# Designing a minibinder against a CarD family regulator

The target is a CarD family transcriptional regulator from Lachnospiraceae.

Target sequence: MFQIGDYVVKPATGVCRVENILHLDLSKADKNRLYYLLIPSDHAGEKIYVPVDSSAIKIRKAMTKEEAEALIRKIPQIEETWIRNDKEREQQYKTVIRSGEPESLIGMIKSLYLRKKRRLESGKKNTTIDEHYYRQAENQLYAELGIALGKNQEDVFGLIAEACRA

Starting minibinder: MLEIISASYGGNTLTVEYDDDVYRIYLITDDTSEVPEKTVDSGSPARVTFTFEESDADTETFTFYVEDEDGNAQFYVYERKRQ

Co-folded model of the target and the binder:
Amino acid sequence: MFQIGDYVVKPATGVCRVENILHLDLSKADKNRLYYLLIPSDHAGEKIYVPVDSSAIKIRKAMTKEEAEALIRKIPQIEETWIRNDKEREQQYKTVIRSGEPESLIGMIKSLYLRKKRRLESGKKNTTIDEHYYRQAENQLYAELGIALGKNQEDVFGLIAEACRA
Amino acid sequence: MLEIISASYGGNTLTVEYDDDVYRIYLITDDTSEVPEKTVDSGSPARVTFTFEESDADTETFTFYVEDEDGNAQFYVYERKRQ
Repeated sequence: MFQIGDYVVKPATGVCRVENILHLDLSKADKNRLYYLLIPSDHAGEKIYVPVDSSAIKIRKAMTKEEAEALIRKIPQIEETWIRNDKEREQQYKTVIRSGEPESLIGMIKSLYLRKKRRLESGKKNTTIDEHYYRQAENQLYAELGIALGKNQEDVFGLIAEACRA
Repeated sequence: MLEIISASYGGNTLTVEYDDDVYRIYLITDDTSEVPEKTVDSGSPARVTFTFEESDADTETFTFYVEDEDGNAQFYVYERKRQ
């Protein structure tokens, strides 16, 4: 059970702060259930209420500083995936985003970077779809790493880029 | 995922785009007498439009209930942006 003030990750939404734990007096709410009130880190003015006892909604505690540093050290060893079929590839992007798993997100980001690089070398632009998923994966992961490391997203971007070159 | 992708309010309409895993979406109202007209568009992403009879200048937040096919549910609160 998370505590008020904890940072947690809700897949696709990204890192949230647990603002409160409360019963809801709303239509359709089970008045006997406790809910987390989550505040997404990059969506000011939005709130999410999630049942505390839901096992189907995969919320996890954000990485510690030590875990984030260990992930960064692993980056050179995280393998890219290669999928030729456009539909299958997009479904894999969705699956990774839905998982919220940091290593999988890194693998996806590396794969998207390599696809972009190859296209630019052949005189093409990155596709709109790849740009969308690249940005989504980066926003989700880098916000979490920023919280864990006490760094802004630009600094996190620099750290990841450096690690990918190693 | 039980996600709202975007929400916006303007011209007496509240427009919400949501993820394909959302099976049901309701606007939570605190008054059972007035329910805005609901129009569902099955595009990609899925979209629902709530049309009010008059502009609700005093409403600052809109609360949605979203549910998947297995009955897992969340509530989302959208805060109206005033420009």

All structures and binding effects described here come from computation rather than experiment.

## The binder's pairing strand and surrounding loops

The first mutant combines L2F, D21I, Y65F and Q74F, and its predicted affinity falls sharply. No reliable complex emerges, so we can only consider what the old side chains do. In the starting binder, Asp21 forms a salt bridge with target Arg98, and Gln74 hydrogen bonds to target Lys10. Neither hydrophobic replacement can do this, but we cannot tell which substitution matters.

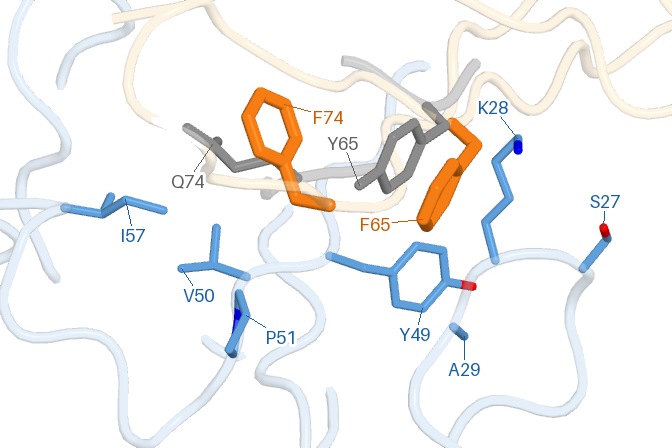
Q74F and Y65F, overlaid on the earlier pose near target Lys28, Val50 and Ile57, with old side chains gray, new ones orange and target residues blue. Throughout, dashed lines are the polar contacts of just the one model drawn; the text follows the consensus of the predictions, so the two can differ.

Together, D19S, Y26F, T63N and E79A score far below the starting design. Again the binding mode is uncertain. Serine gives up binder Asp19's salt bridge to target Arg98, and phenylalanine removes a hydroxyl beside target Lys28. Binder Glu79 bonds to target Gly45 through its backbone, which alanine could in principle still do.

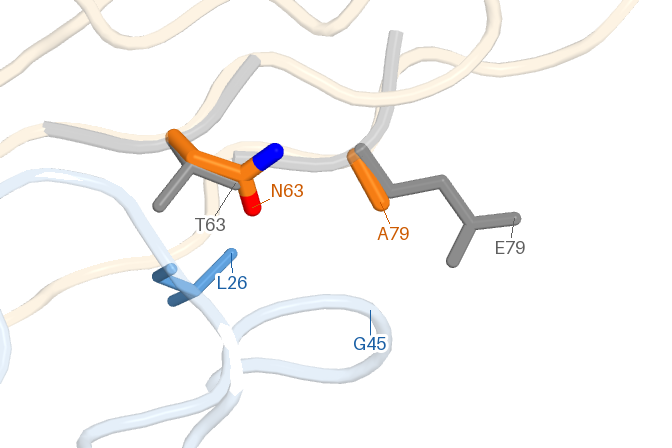
E79A and T63N, overlaid on the earlier pose near target Leu26 and Gly45.

A73P alone is computed to be favorable. Position 73 lies in the binder's seventh strand, which pairs with the target's backbone at Lys47 and Tyr49. Alanine only grazes target Pro51 and Ile57, whereas proline rests against Pro51. Its ring probably adds nonpolar contact and may restrain the backbone. Pro73 is carried forward.

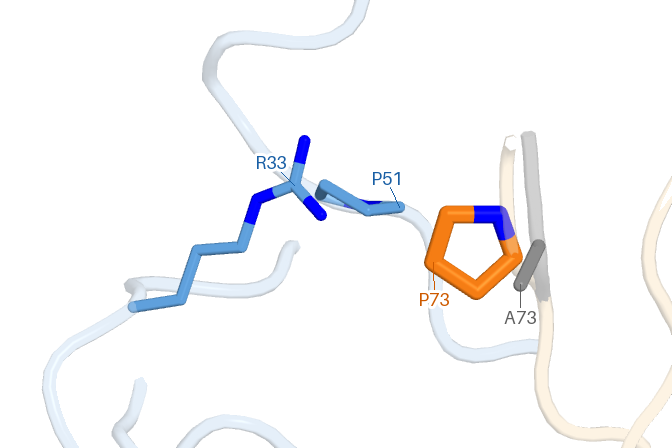
A73P with target Arg33 and Pro51.

With D21N, computed binding is essentially unchanged from the best design so far. The neutral amide trades this binder loop's salt bridge to target Arg98 for a glancing contact, suggesting that the charge pair contributes little. Asp21 stays.

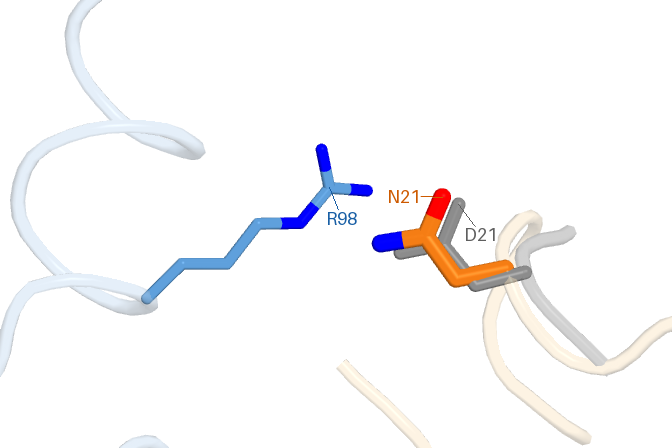
D21N with target Arg98.

Y78W is expected to enhance affinity. In the pairing strand, tyrosine brushes target Glu46, and tryptophan brushes both Gly45 and Glu46. Such light contacts do not explain the gain. Trp78 joins Pro73 in the best design so far.

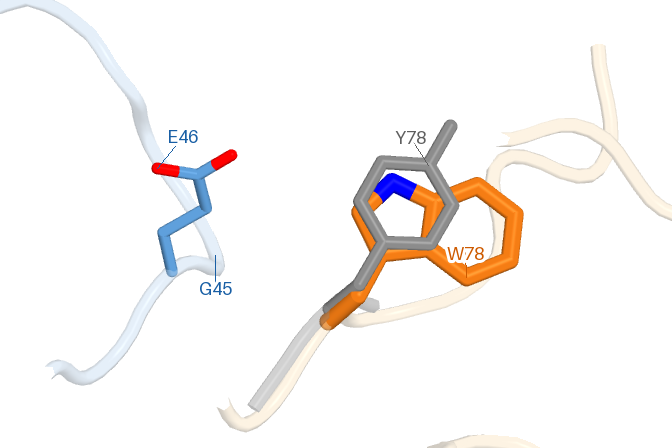
Y78W with target Gly45 and Glu46.

## Binder positions 74 to 76 and their surroundings

Q74L on its own sends predicted affinity steeply down. Leucine keeps glutamine's contacts with target Val50 and Ile57 but cannot hydrogen bond to Lys10. Elsewhere, binder Tyr26, Ile28 and Asn72 lose contact with target Lys28, Ser27 and Ala56, respectively, while binder Asp20 gains salt bridges to target Lys94 and Arg98. In this background, the substitution appears to disturb how the whole binder sits. Gln74 stays for now.

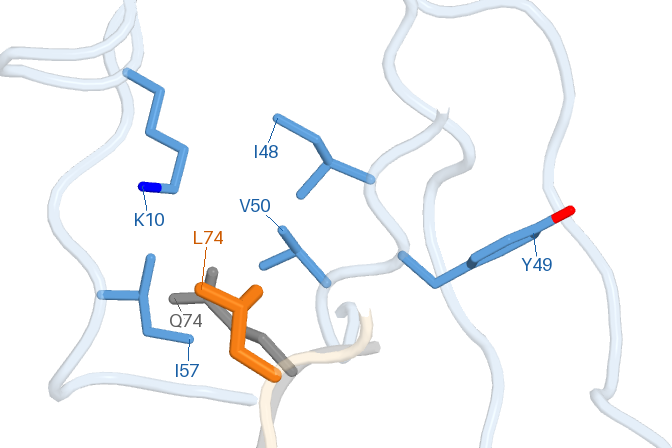
Q74L with target Lys10, Ile48, Val50 and Ile57.

The set D21E, Y26N, F75Y and Y76F is computed to be strongly unfavorable. Binder Glu21 preserves the salt bridge to target Arg98, but the smaller Asn26 loses target Lys28. Binder Phe75 normally nestles among target Leu24, Leu26, Lys28, Ala29, Tyr35 and Tyr49, and tyrosine keeps all but Lys28. At binder position 76, removing the hydroxyl removes a hydrogen bond to target Lys10. The backbone bond from binder Glu79 to target Gly45 also disappears. Any of these losses could contribute.

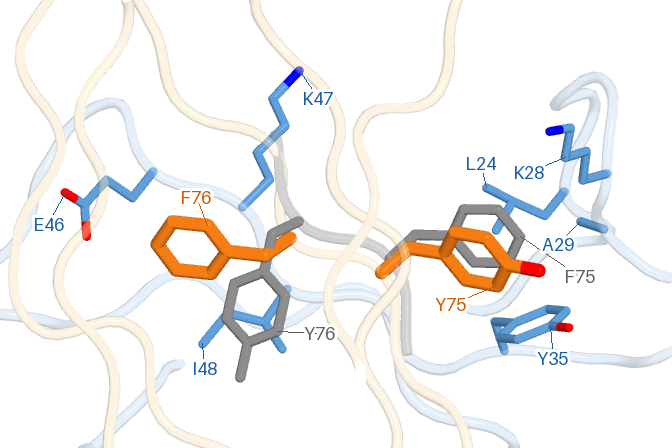
F75Y and Y76F with target Leu24, Lys28, Tyr35 and Ile48.

A mutant carrying M1Q, I28Q, Y76W and K81F scores well below the best design so far, by a large margin. The binder shifts position. Its Gln28 lacks isoleucine's contacts with target Ser27 and Lys28, and its Trp76 leaves target Lys10 and Ile48, merely skimming Leu26. Neither Gln1 nor Phe81 engages the target. Crowding by tryptophan is plausible, but untested on its own.

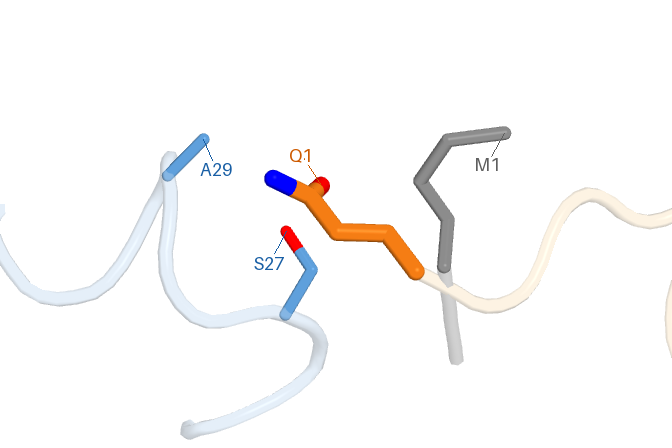
M1Q near target Ser27 and Ala29, with the old binder overlaid on the new pose.

When D19S, E69A, Q74L and E79K are made together, computed binding goes up. Binder Leu74 now touches target Ile48 as well as Val50 and Ile57, a hydrophobic cluster that suits its side chain. Binder Tyr76 switches its hydrogen bond from target Lys10 to Glu46. Binder Lys79 stays against target Gly45 and makes a backbone hydrogen bond to Glu46, whose negative charge may also favor lysine over glutamate. Ser19 and Ala69, both in binder loops, make no lasting contact.

Recall that Q74L alone is strongly unfavorable in the predictions. Its effect seems to depend on the accompanying changes, and no single substitution can take the credit. All four are carried forward.

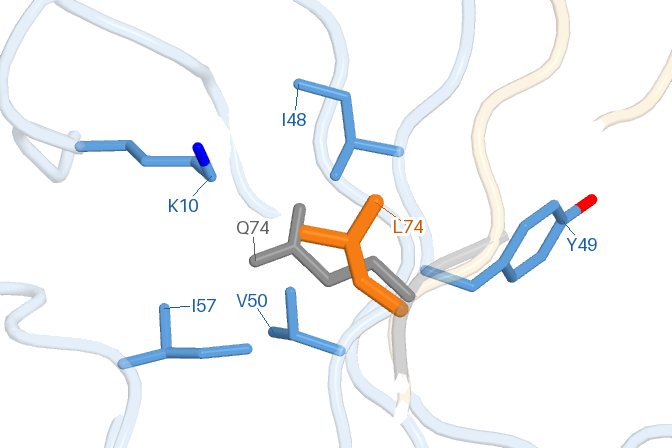
Q74L with target Lys10, Ile48, Val50 and Ile57.

## The binder's amino terminus, loops and central strand

M1F, D68N, L74V and K79R together leave predicted affinity about level. Binder Met1 lies against target Pro11, Ile57 and Lys58, whereas phenylalanine reaches Ala12, Lys94, Ile97 and Arg98. Binder Glu3 gains a salt bridge to target Lys10. However, the shorter Val74 retains only target Ile57, and binder Tyr76 loses target Glu46. Gains and losses may cancel, and the substitutions are not kept.

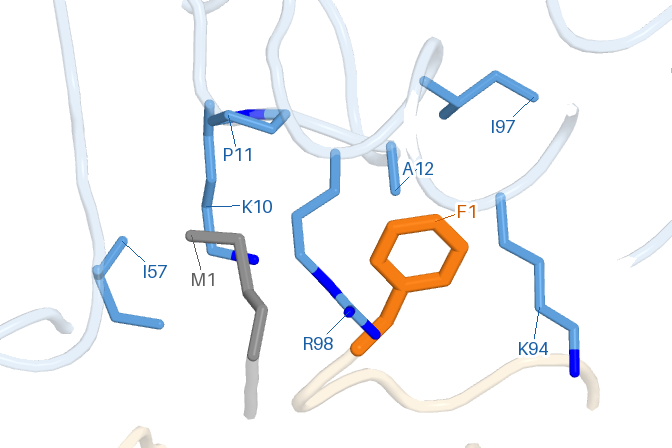
M1F with target Pro11, Ala12, Lys94, Ile97 and Arg98.

Combining M1V, Y65W, F75Y and V77D is expected to reduce affinity greatly. The complex cannot be placed reliably, so explanations are tentative. Binder Val77 normally leans on target Lys47 and pairs with its backbone. Aspartate might seem a good partner for lysine, but it is a poor strand former. The mutant also enlarges binder residues 65 and 75, both beside target Lys28.

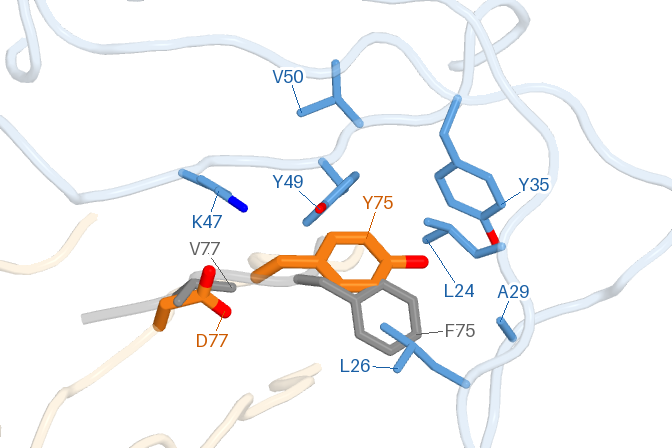
F75Y and V77D, overlaid on the earlier pose near target Leu24, Tyr35, Lys47 and Tyr49.

S44D scores about the same as the best design so far. Serine in this binder loop has no persistent partner, while aspartate forms a salt bridge with target Lys94. Exposed charge pairs often gain little because they compete with water, which may apply here. Ser44 stays.

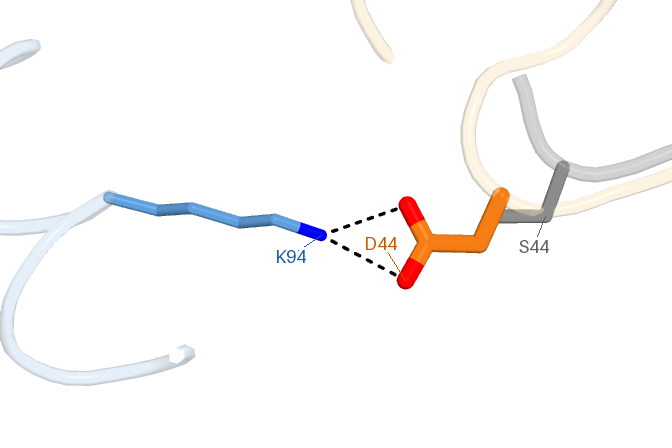
S44D with target Lys94.

For Y65F, L74I, F75Y and Y76F, computed binding drops a long way. No dependable structure results, although each substitution looks conservative. Binder Phe76 cannot make tyrosine's hydrogen bond to target Glu46, and Tyr75 would bring a hydroxyl into a largely hydrophobic site. Every mutant so far containing F75Y or Y76F has much lower predicted affinity, but neither substitution has been isolated.

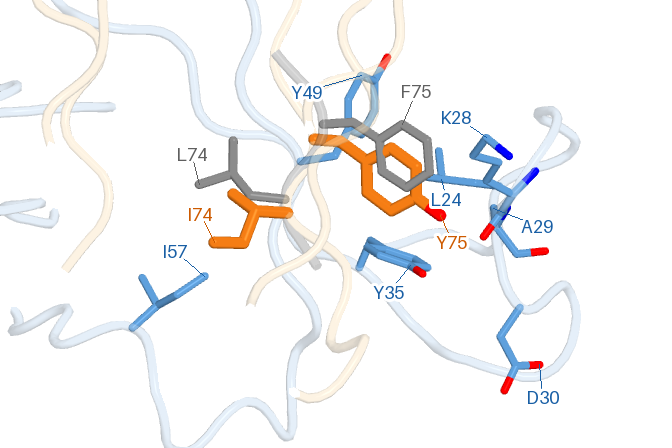
F75Y and L74I, overlaid on the earlier pose near target Leu24, Tyr35, Tyr49 and Ile57.

M1S is computed to be roughly neutral. Serine gives up methionine's packing against target Pro11, Ile57 and Lys58, only brushing Lys10 and Pro11. Meanwhile, binder Glu3 gains a salt bridge to target Lys10 and a hydrogen bond to Thr13. The terminus apparently has comparable alternative ways to sit. Met1 is retained.

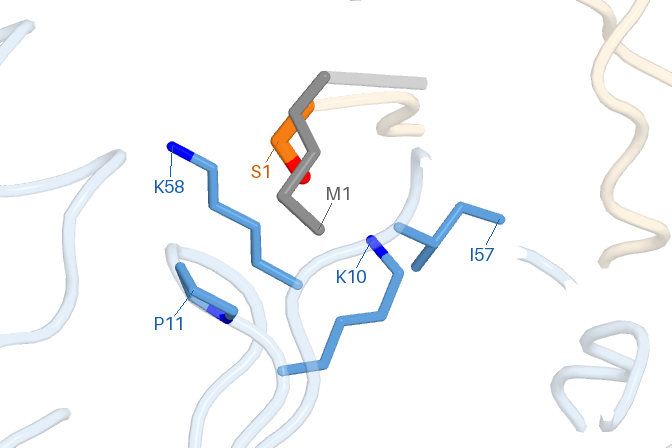
M1S with target Lys10, Pro11, Ile57 and Lys58.

## An outer binder loop and the target's Lys28 loop

With E54P, predicted affinity falls. Neither residue in this binder loop holds a contact with the target. Yet binder Leu74 loses target Val50, and binder Lys79 loses its backbone bond to target Glu46, although binder Trp78 moves closer to Glu46. Proline may act indirectly by altering the loop's shape. Glu54 stays.

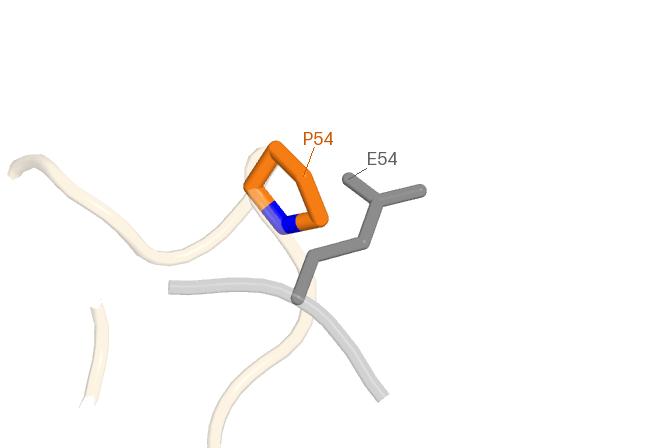
E54P, with no target residue close enough to be drawn.

Y65L makes no appreciable difference to computed binding. In the binder's sixth strand, leucine lies against target Lys28 just as tyrosine does. Nonpolar contact appears sufficient here, with no need for a ring or hydroxyl. Tyr65 is retained.

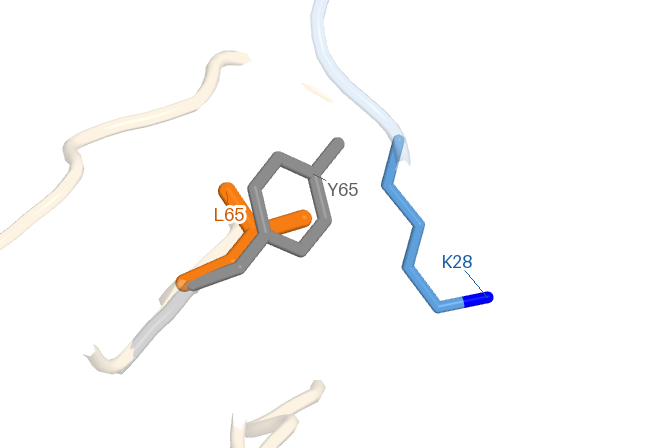
Y65L with target Lys28.

## What the target asks of a binder

The best design overall carries D19S, E69A, A73P, Q74L, Y78W and E79K. It scores far above the starting design, and its interface is predicted with confidence.

Final sequence: MLEIISASYGGNTLTVEYSDDVYRIYLITDDTSEVPEKTVDSGSPARVTFTFEESDADTETFTFYVEDADGNPLFYVWKRKRQ

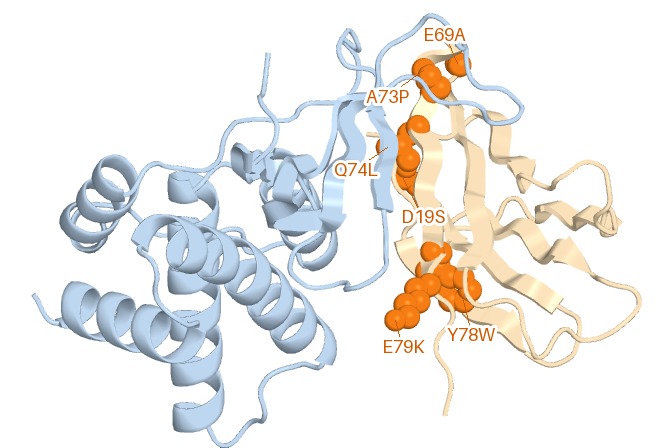
The final complex, with the target pale blue, the binder pale orange and side chains that differ from the start as orange spheres.

The predictions favor a binder strand whose residues 75 and 77 pair with the backbone of target Tyr49 and Lys47. Along it, they favor Pro73 against target Pro51, Phe75 in the largely hydrophobic site around target Leu24, Leu26 and Tyr35, Tyr76 bonding to target Glu46, and a strand-forming Val77. Trp78 is favored for reasons the contacts leave unclear. Leu74 suits target Ile48, Val50 and Ile57, but is favored only alongside Ser19, Ala69 and Lys79.

Binder Tyr26, Ile28 and Tyr65 supply nonpolar contact with the target's Ser27–Lys28 loop, and leucine serves about as well at 65. Binder position 1 is tolerant, and salt bridges to target Lys94 or Arg98 bring little predicted benefit.

The predictions argue against Q74L alone and proline at binder position 54. With less certainty, since these changes appear only in combinations, they also discourage tyrosine at 75, replacing Tyr76, aspartate at 77, and asparagine or glutamine at 26 and 28, respectively.